Reading a nanobody interface with Vibrio ParA

The starting design is a nanobody modelled against helices and a nearby loop of the chromosome partitioning protein ParA from Vibrio. All structures and binding changes here are computed rather than measured.

Target sequence: MNKSFSVLVGCFLLLGCIPEENENNKIILSEEDRQALESASTTKEQLTYLYQNFEPVLNRDDTLKGVDADENGIRDDIEEFINALMIPENERDFFRQNARYIQTVFDYDYTEGTEIDAEIAYAHAVKYDLVINCLIQLNLDWDDATGSRRMLDALTLNTKLRSQHYASYNKTLDGTAFEILEPTGDDCE

Starting design: QVQLQESGGGLVQPGGSLRLSCAASGFTVGDYLMSWVRQAPGEGREWVSAIRSDGNQKYYADSVKGRFTIARDNVKNTLYLLMDSLKSDDTAVYYCARVRGFIKDLNGIDIWGQGTQVTVSS

Structure prediction before any mutation:
């Protein structure tokens, strides 16, 4: 099933309109799309379907953070994928929490690898334990939830710039020993 | 057929070094929290170290911090424990483990390796 991003612009007689692909960052599910998602056995299968049919929605600008128009901490295109999933809302909120964590990695430039860079990287990385503790508390199917999280991360890190930035963040953390964060029961956002 | 196979144990003198390897089959180590656990003669099992799927969150028990390093090679699908400055108290069977729960809760381990013996003696 091939999803064209064709948009019929109704301003042909009002010259000055250039057909914009304003819906490139939106996922609009047809009835066929909804049935495919409903028939999927796992969230990973749903994400595979969404990627295969809506991949052009993903932002590939030469920017780290992309577009977050409502400033909720989630890149708008990634949020479109999360919102399109046919999953319970508590599971959706987990994916939102993970997306916010990944997005915060782009708040800082780690490429020099200084001691200050490492302190800032450590503060971000501690939030990863909260994401994992939340996952455990939701009692989701572990393989599906962790695989789906990795797939969404890969959709976020979808340009050379973003991938290299994430790699520099990881390199800055190299050799850091993390303190174990005990679960509190409030680890989900 | 999910399996973990440890190797690299042996006899070493105090102050020596060893590298333990854990080859995984049937799953990808990079998708899981992976752990090393040890059991000294006559003792219960003791958590030693863990590495999260993010790849840069590494955890160590206080007794090994600064001396042991956990590492992962996703291409070879292998977990490592690099052990330095070994002491007699490090004598134990070392197990590679796949974790589906909290790091400190050994009941959260769903796959255990068969273990490799490390003996540190003068």

Numbering is sequential along each chain, not an antibody scheme. The binder's CDR2 sits on the helix bearing target Y128 and D129 and reaches the target loop at F178. In CDR1, D31 pairs with target R150. In CDR3, R100 pairs with target D143, and K104 with target E182. Framework W47 rests against target I180. Each candidate mutates the incumbent, the best design so far.

Suppose S53->Y + G101->D is introduced. What happens to binding?

Prediction: Binding decreases. Binder S53 hydrogen-bonds to target Y128 and R149, while binder G101 grazes target I136. The candidate has no reliable pose, so its contacts are unknown. Enlarging these small residues may crowd the interface, but either mutation could be responsible.

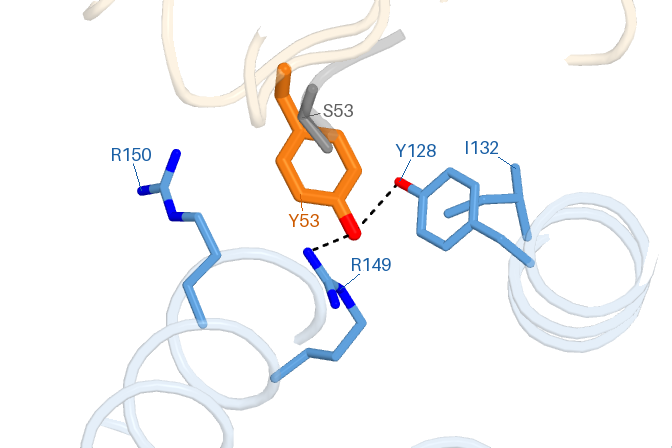
S53->Y near target Y128, R149 and R150, with the old side chain gray, the new one orange and target residues blue. Here and below, any dashes link polar atoms that lie close in one sampled model; the discussion ignores those that don't recur across predictions.

Does the N56->S candidate gain or lose affinity?

Prediction: It loses affinity. N56 in CDR2 hydrogen-bonds to target N170 and lies against it and L173. Serine is also polar but may be too short to do both jobs, although no dependable pose is available to confirm this.

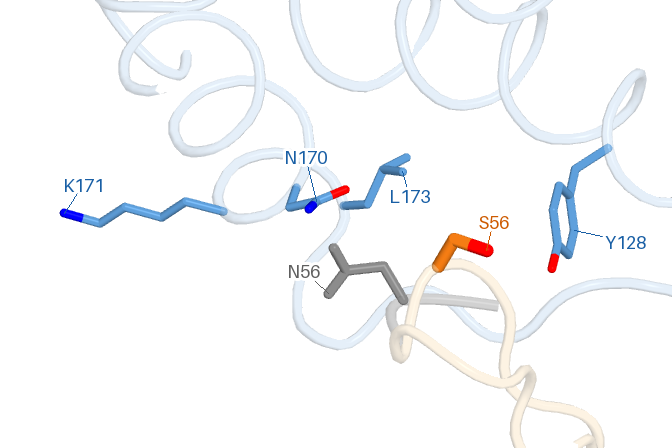
N56->S laid onto the incumbent's pose, near target N170 and L173.

What happens to affinity when R100->Y + F102->I is introduced?

Prediction: Affinity falls. Binder R100 lies against target W142 while pairing with D143, and binder F102 touches target N133, I136 and P183. Tyrosine removes a positive charge and isoleucine removes a ring. Either loss could matter, and the candidate cannot be placed with confidence.

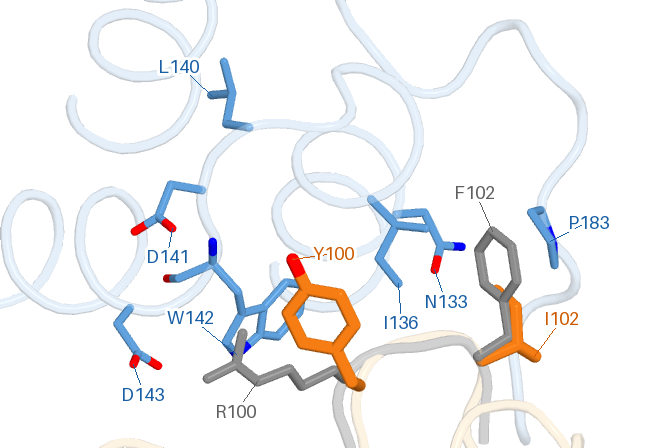
R100->Y + F102->I laid onto the incumbent's pose, near target I136, W142, D143 and P183.

How does Q57->W affect complex formation?

Prediction: Complex formation is disfavored. Q57 in CDR2 fits against target Y128 and F178 and hydrogen-bonds to the backbone of A125. The new pose is uncertain, but a bulky indole is plausibly a poor substitute for a slender amide here.

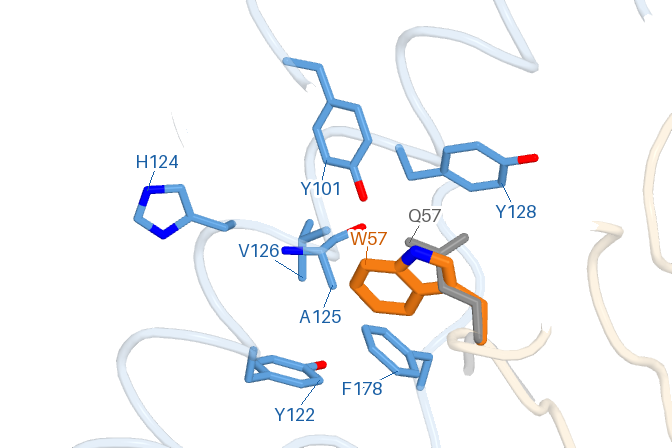
Q57->W laid onto the incumbent's pose, near target A125, Y128 and F178.

Does R100->K leave binding unchanged?

Prediction: No, binding goes up greatly, and this candidate becomes the incumbent. Lysine keeps arginine's contact with target W142 and its salt bridge to D143, so the local contacts do not explain the gain. Elsewhere, binder D31 adds a backbone hydrogen bond to target R150, and binder D54 pairs with target R149 while approaching the like-charged D153. Binder Y32 and F102 give up some packing. The smaller cation may let the nanobody settle differently.

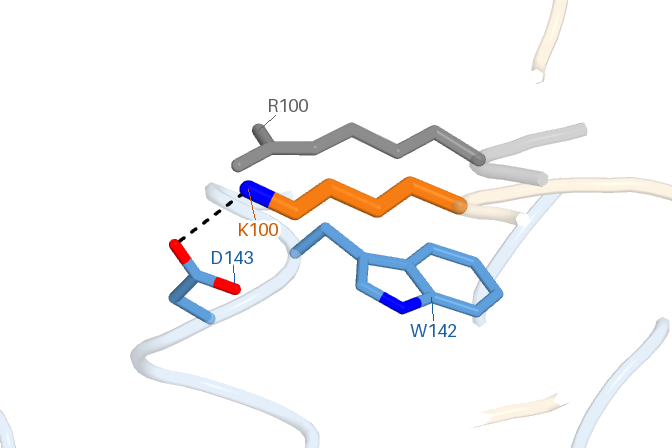
R100->K beside target W142 and D143.

Is Y32->W + G101->M a stronger or a weaker binder than the incumbent?

Prediction: A much weaker one. Y32 in CDR1 hydrogen-bonds to target D143, and binder G101 brushes target I136 and W142. No trustworthy pose emerges. Losing the tyrosine hydroxyl, adding bulk at either position, or both could account for the drop.

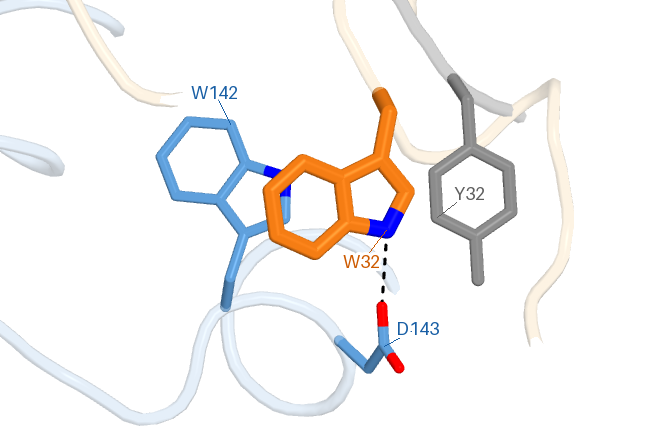
Y32->W beside target W142 and D143.

Suppose G101->V + K104->N is introduced. What happens to binding?

Prediction: Binding decreases sharply. Binder K104 runs along target I180 to pair with E182, a salt bridge that neutral asparagine cannot make. Branched valine may also restrict CDR3 where glycine lets it bend. Both explanations are tentative, since the candidate's placement is unresolved.

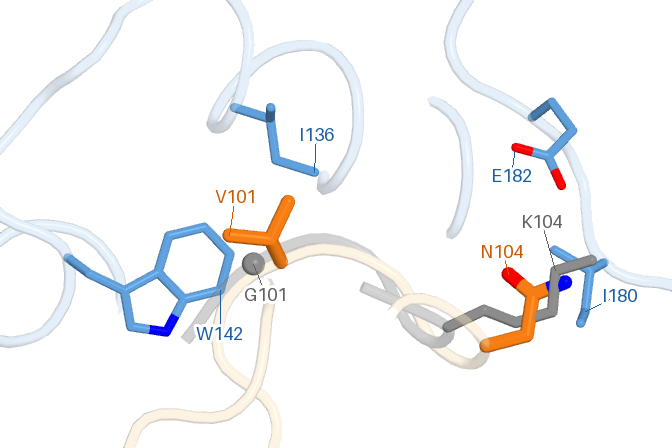
G101->V + K104->N with target I136, W142, I180 and E182.

Does the R52->Y + K100->T candidate gain or lose affinity?

Prediction: It loses a great deal of affinity. Binder R52 rests on target Y128 and I132 and pairs with D129, much as binder K100 rests on target W142 and pairs with D143. The model finds no convincing pose, plausibly because both target acids lose their positive partners.

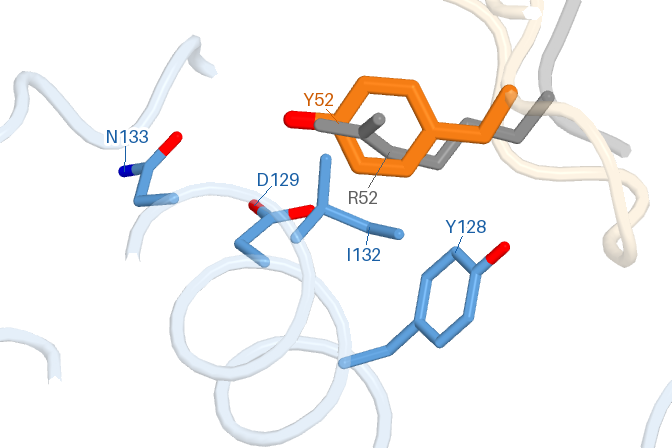
R52->Y among target Y128, D129 and I132.

What happens to affinity with D54->Q + G108->A?

Prediction: Affinity rises, and both mutations are carried forward. Binder D54 pairs with target R149 and makes a backbone hydrogen bond to Y166, but sits near the negative D153. Neutral Q54 lies against target R150 instead, so relief from repulsion may outweigh the lost bonds. Binder position 108 has no lasting target contact before or after, though an indirect contribution remains possible.

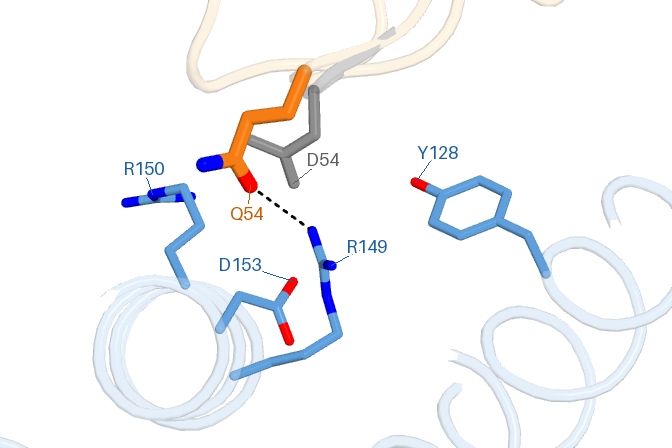
D54->Q near target R149, R150 and D153.

How does G55->Y + N56->K affect complex formation?

Prediction: Complex formation is strongly disfavored. Where binder G55 only skims target N170, tyrosine meets Y128 and Y166. Binder K56 gains a salt bridge to target D174 but gives up asparagine's hydrogen bonds with N170, and binder Q57 loses its bond to the target A125 backbone. Those losses may outweigh the new contacts, though the two mutations' effects cannot be separated.

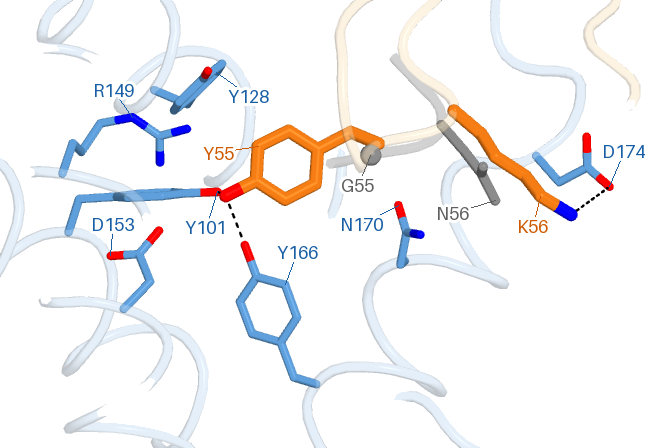
G55->Y + N56->K with target Y128, Y166, N170 and D174.

Does S53->G + G55->M leave binding unchanged?

Prediction: No, binding goes up, and this becomes the incumbent. Binder position 53 makes only glancing contact either way, whereas M55 nestles against target Y128, Y166 and Y169. Binder R52 also regains its salt bridge to target D129. Flexible, nonpolar methionine suits an aromatic cluster and may drive the gain, though the new glycine could help the loop accommodate it.

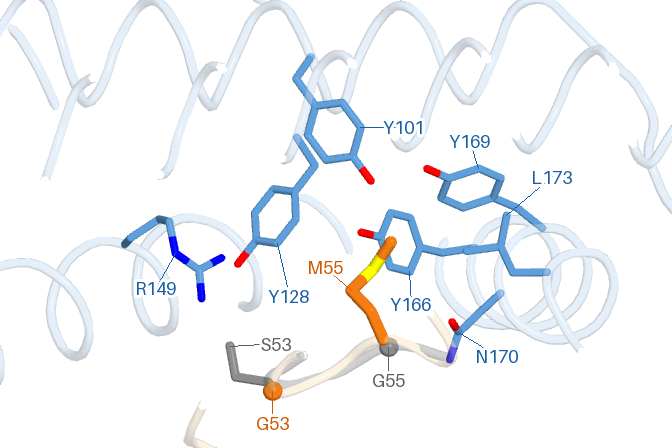
S53->G + G55->M with target Y128, Y166 and Y169.

Is D31->T + Q57->H a stronger or a weaker binder than the incumbent?

Prediction: A weaker one. Binder T31 retains the backbone hydrogen bond to target R150 but loses aspartate's salt bridge and packing. Binder H57 preserves a hydrogen bond to target D129 and adds contact with Y128, yet drops the bond to the A125 backbone. Either polar loss could be costly.

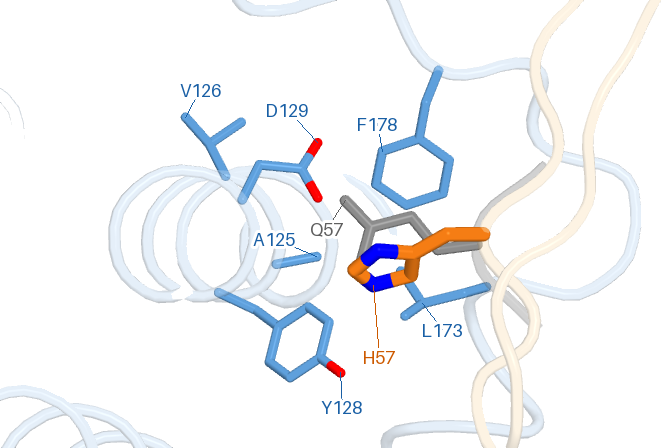
Q57->H among target A125, Y128, D129 and F178.

Suppose K100->F + F102->V is introduced. What happens to binding?

Prediction: Binding decreases steeply. Binder F100 still touches target W142 but cannot pair with D143. Binder V102 keeps target P183 while trading I180 and E182 for I136, and binder K104 loses its salt bridge to target E182. Nonpolar contact apparently does not make up for CDR3's lost charge pairs.

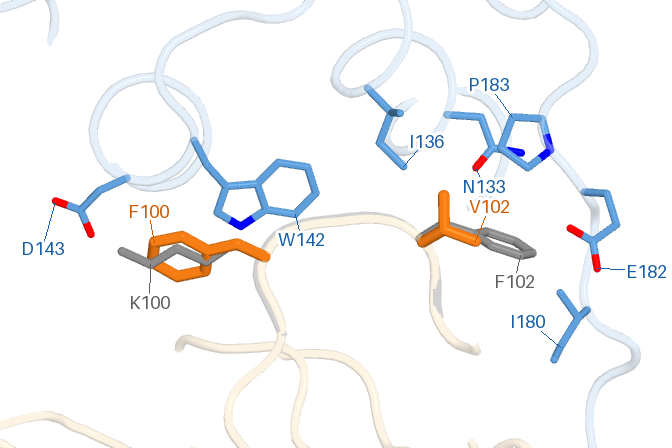
K100->F + F102->V with target I136, W142, D143, E182 and P183.

Does the M55->G + Q57->R candidate gain or lose affinity?

Prediction: It loses affinity. Binder G55 makes a backbone hydrogen bond with target D174 but gives up methionine's fit against the tyrosines. Binder R57 bonds to target Y101 in place of A125 and D129. The salt bridge from binder D31 to target R150 also disappears, suggesting a disturbance that spreads beyond CDR2.

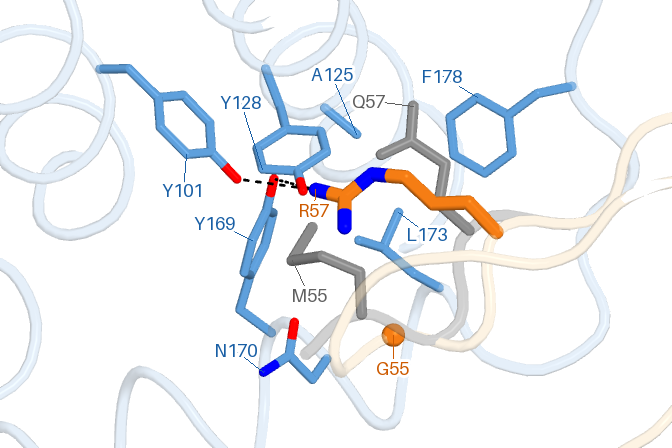
M55->G + Q57->R with target Y101, A125, Y128, Y169 and F178.

What happens to affinity with Q57->Y + G101->W?

Prediction: Affinity falls a long way. Large rings replace binder Q57, which bonds to target A125 and D129, and binder G101, which just reaches target I136 and W142. Crowding is plausible at both sites, but the pose is too uncertain to show it.

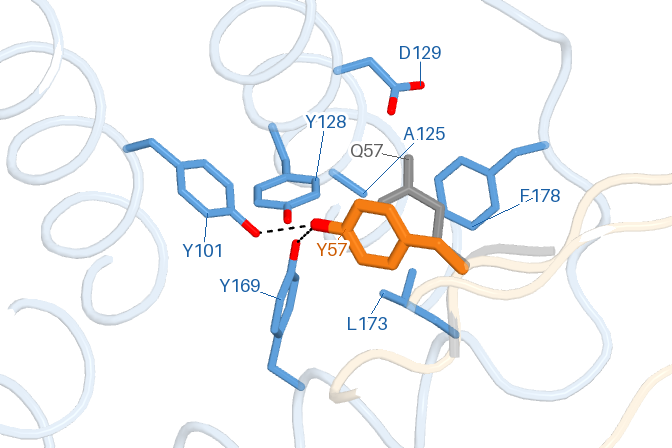
Q57->Y near target A125, Y128, D129 and F178.

The best design overall carries S53->G + D54->Q + G55->M + R100->K + G108->A. It is predicted to bind far better than the start, with a confidently modelled interface.

Final design: QVQLQESGGGLVQPGGSLRLSCAASGFTVGDYLMSWVRQAPGEGREWVSAIRGQMNQKYYADSVKGRFTIARDNVKNTLYLLMDSLKSDDTAVYYCARVKGFIKDLNAIDIWGQGTQVTVSS

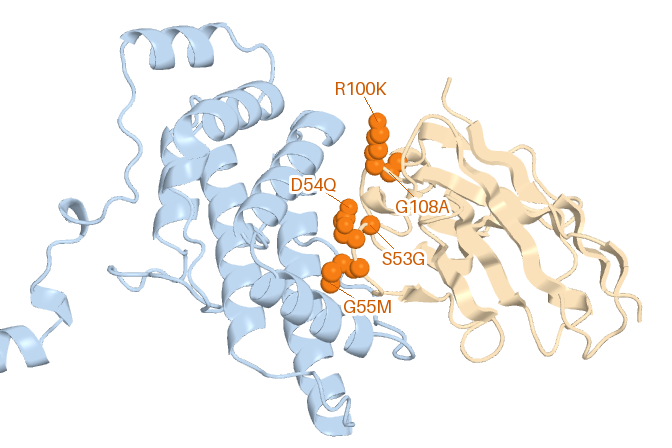
The whole final complex, with the target pale blue, the binder pale orange and side chains that differ from the start as orange spheres.

Against this target, the predictions favor matched charges: binder D31 opposite target R150, and binder R52, K65, K100 and K104 opposite target D129, E179, D143 and E182, respectively. The preference for lysine over arginine at 100 is the only gain traced to a single mutation.

In CDR2, they favor glycine at 53 together with methionine at 55, which meets the target's tyrosine cluster, and neutral glutamine at 54. Amides suit binder positions 56 and 57, the first bonding to target N170 and the second to A125 and D129. The binder's aromatic W47, Y59, Y60 and F102 cover the target loop from A177 to P183, supported by a backbone bond from binder K58 to target F178.

The predictions argue against shortening binder N56 to serine or placing a large ring at 57. They also disfavor removing the paired charges or replacing binder G101, although that evidence comes entirely from candidates with a second mutation.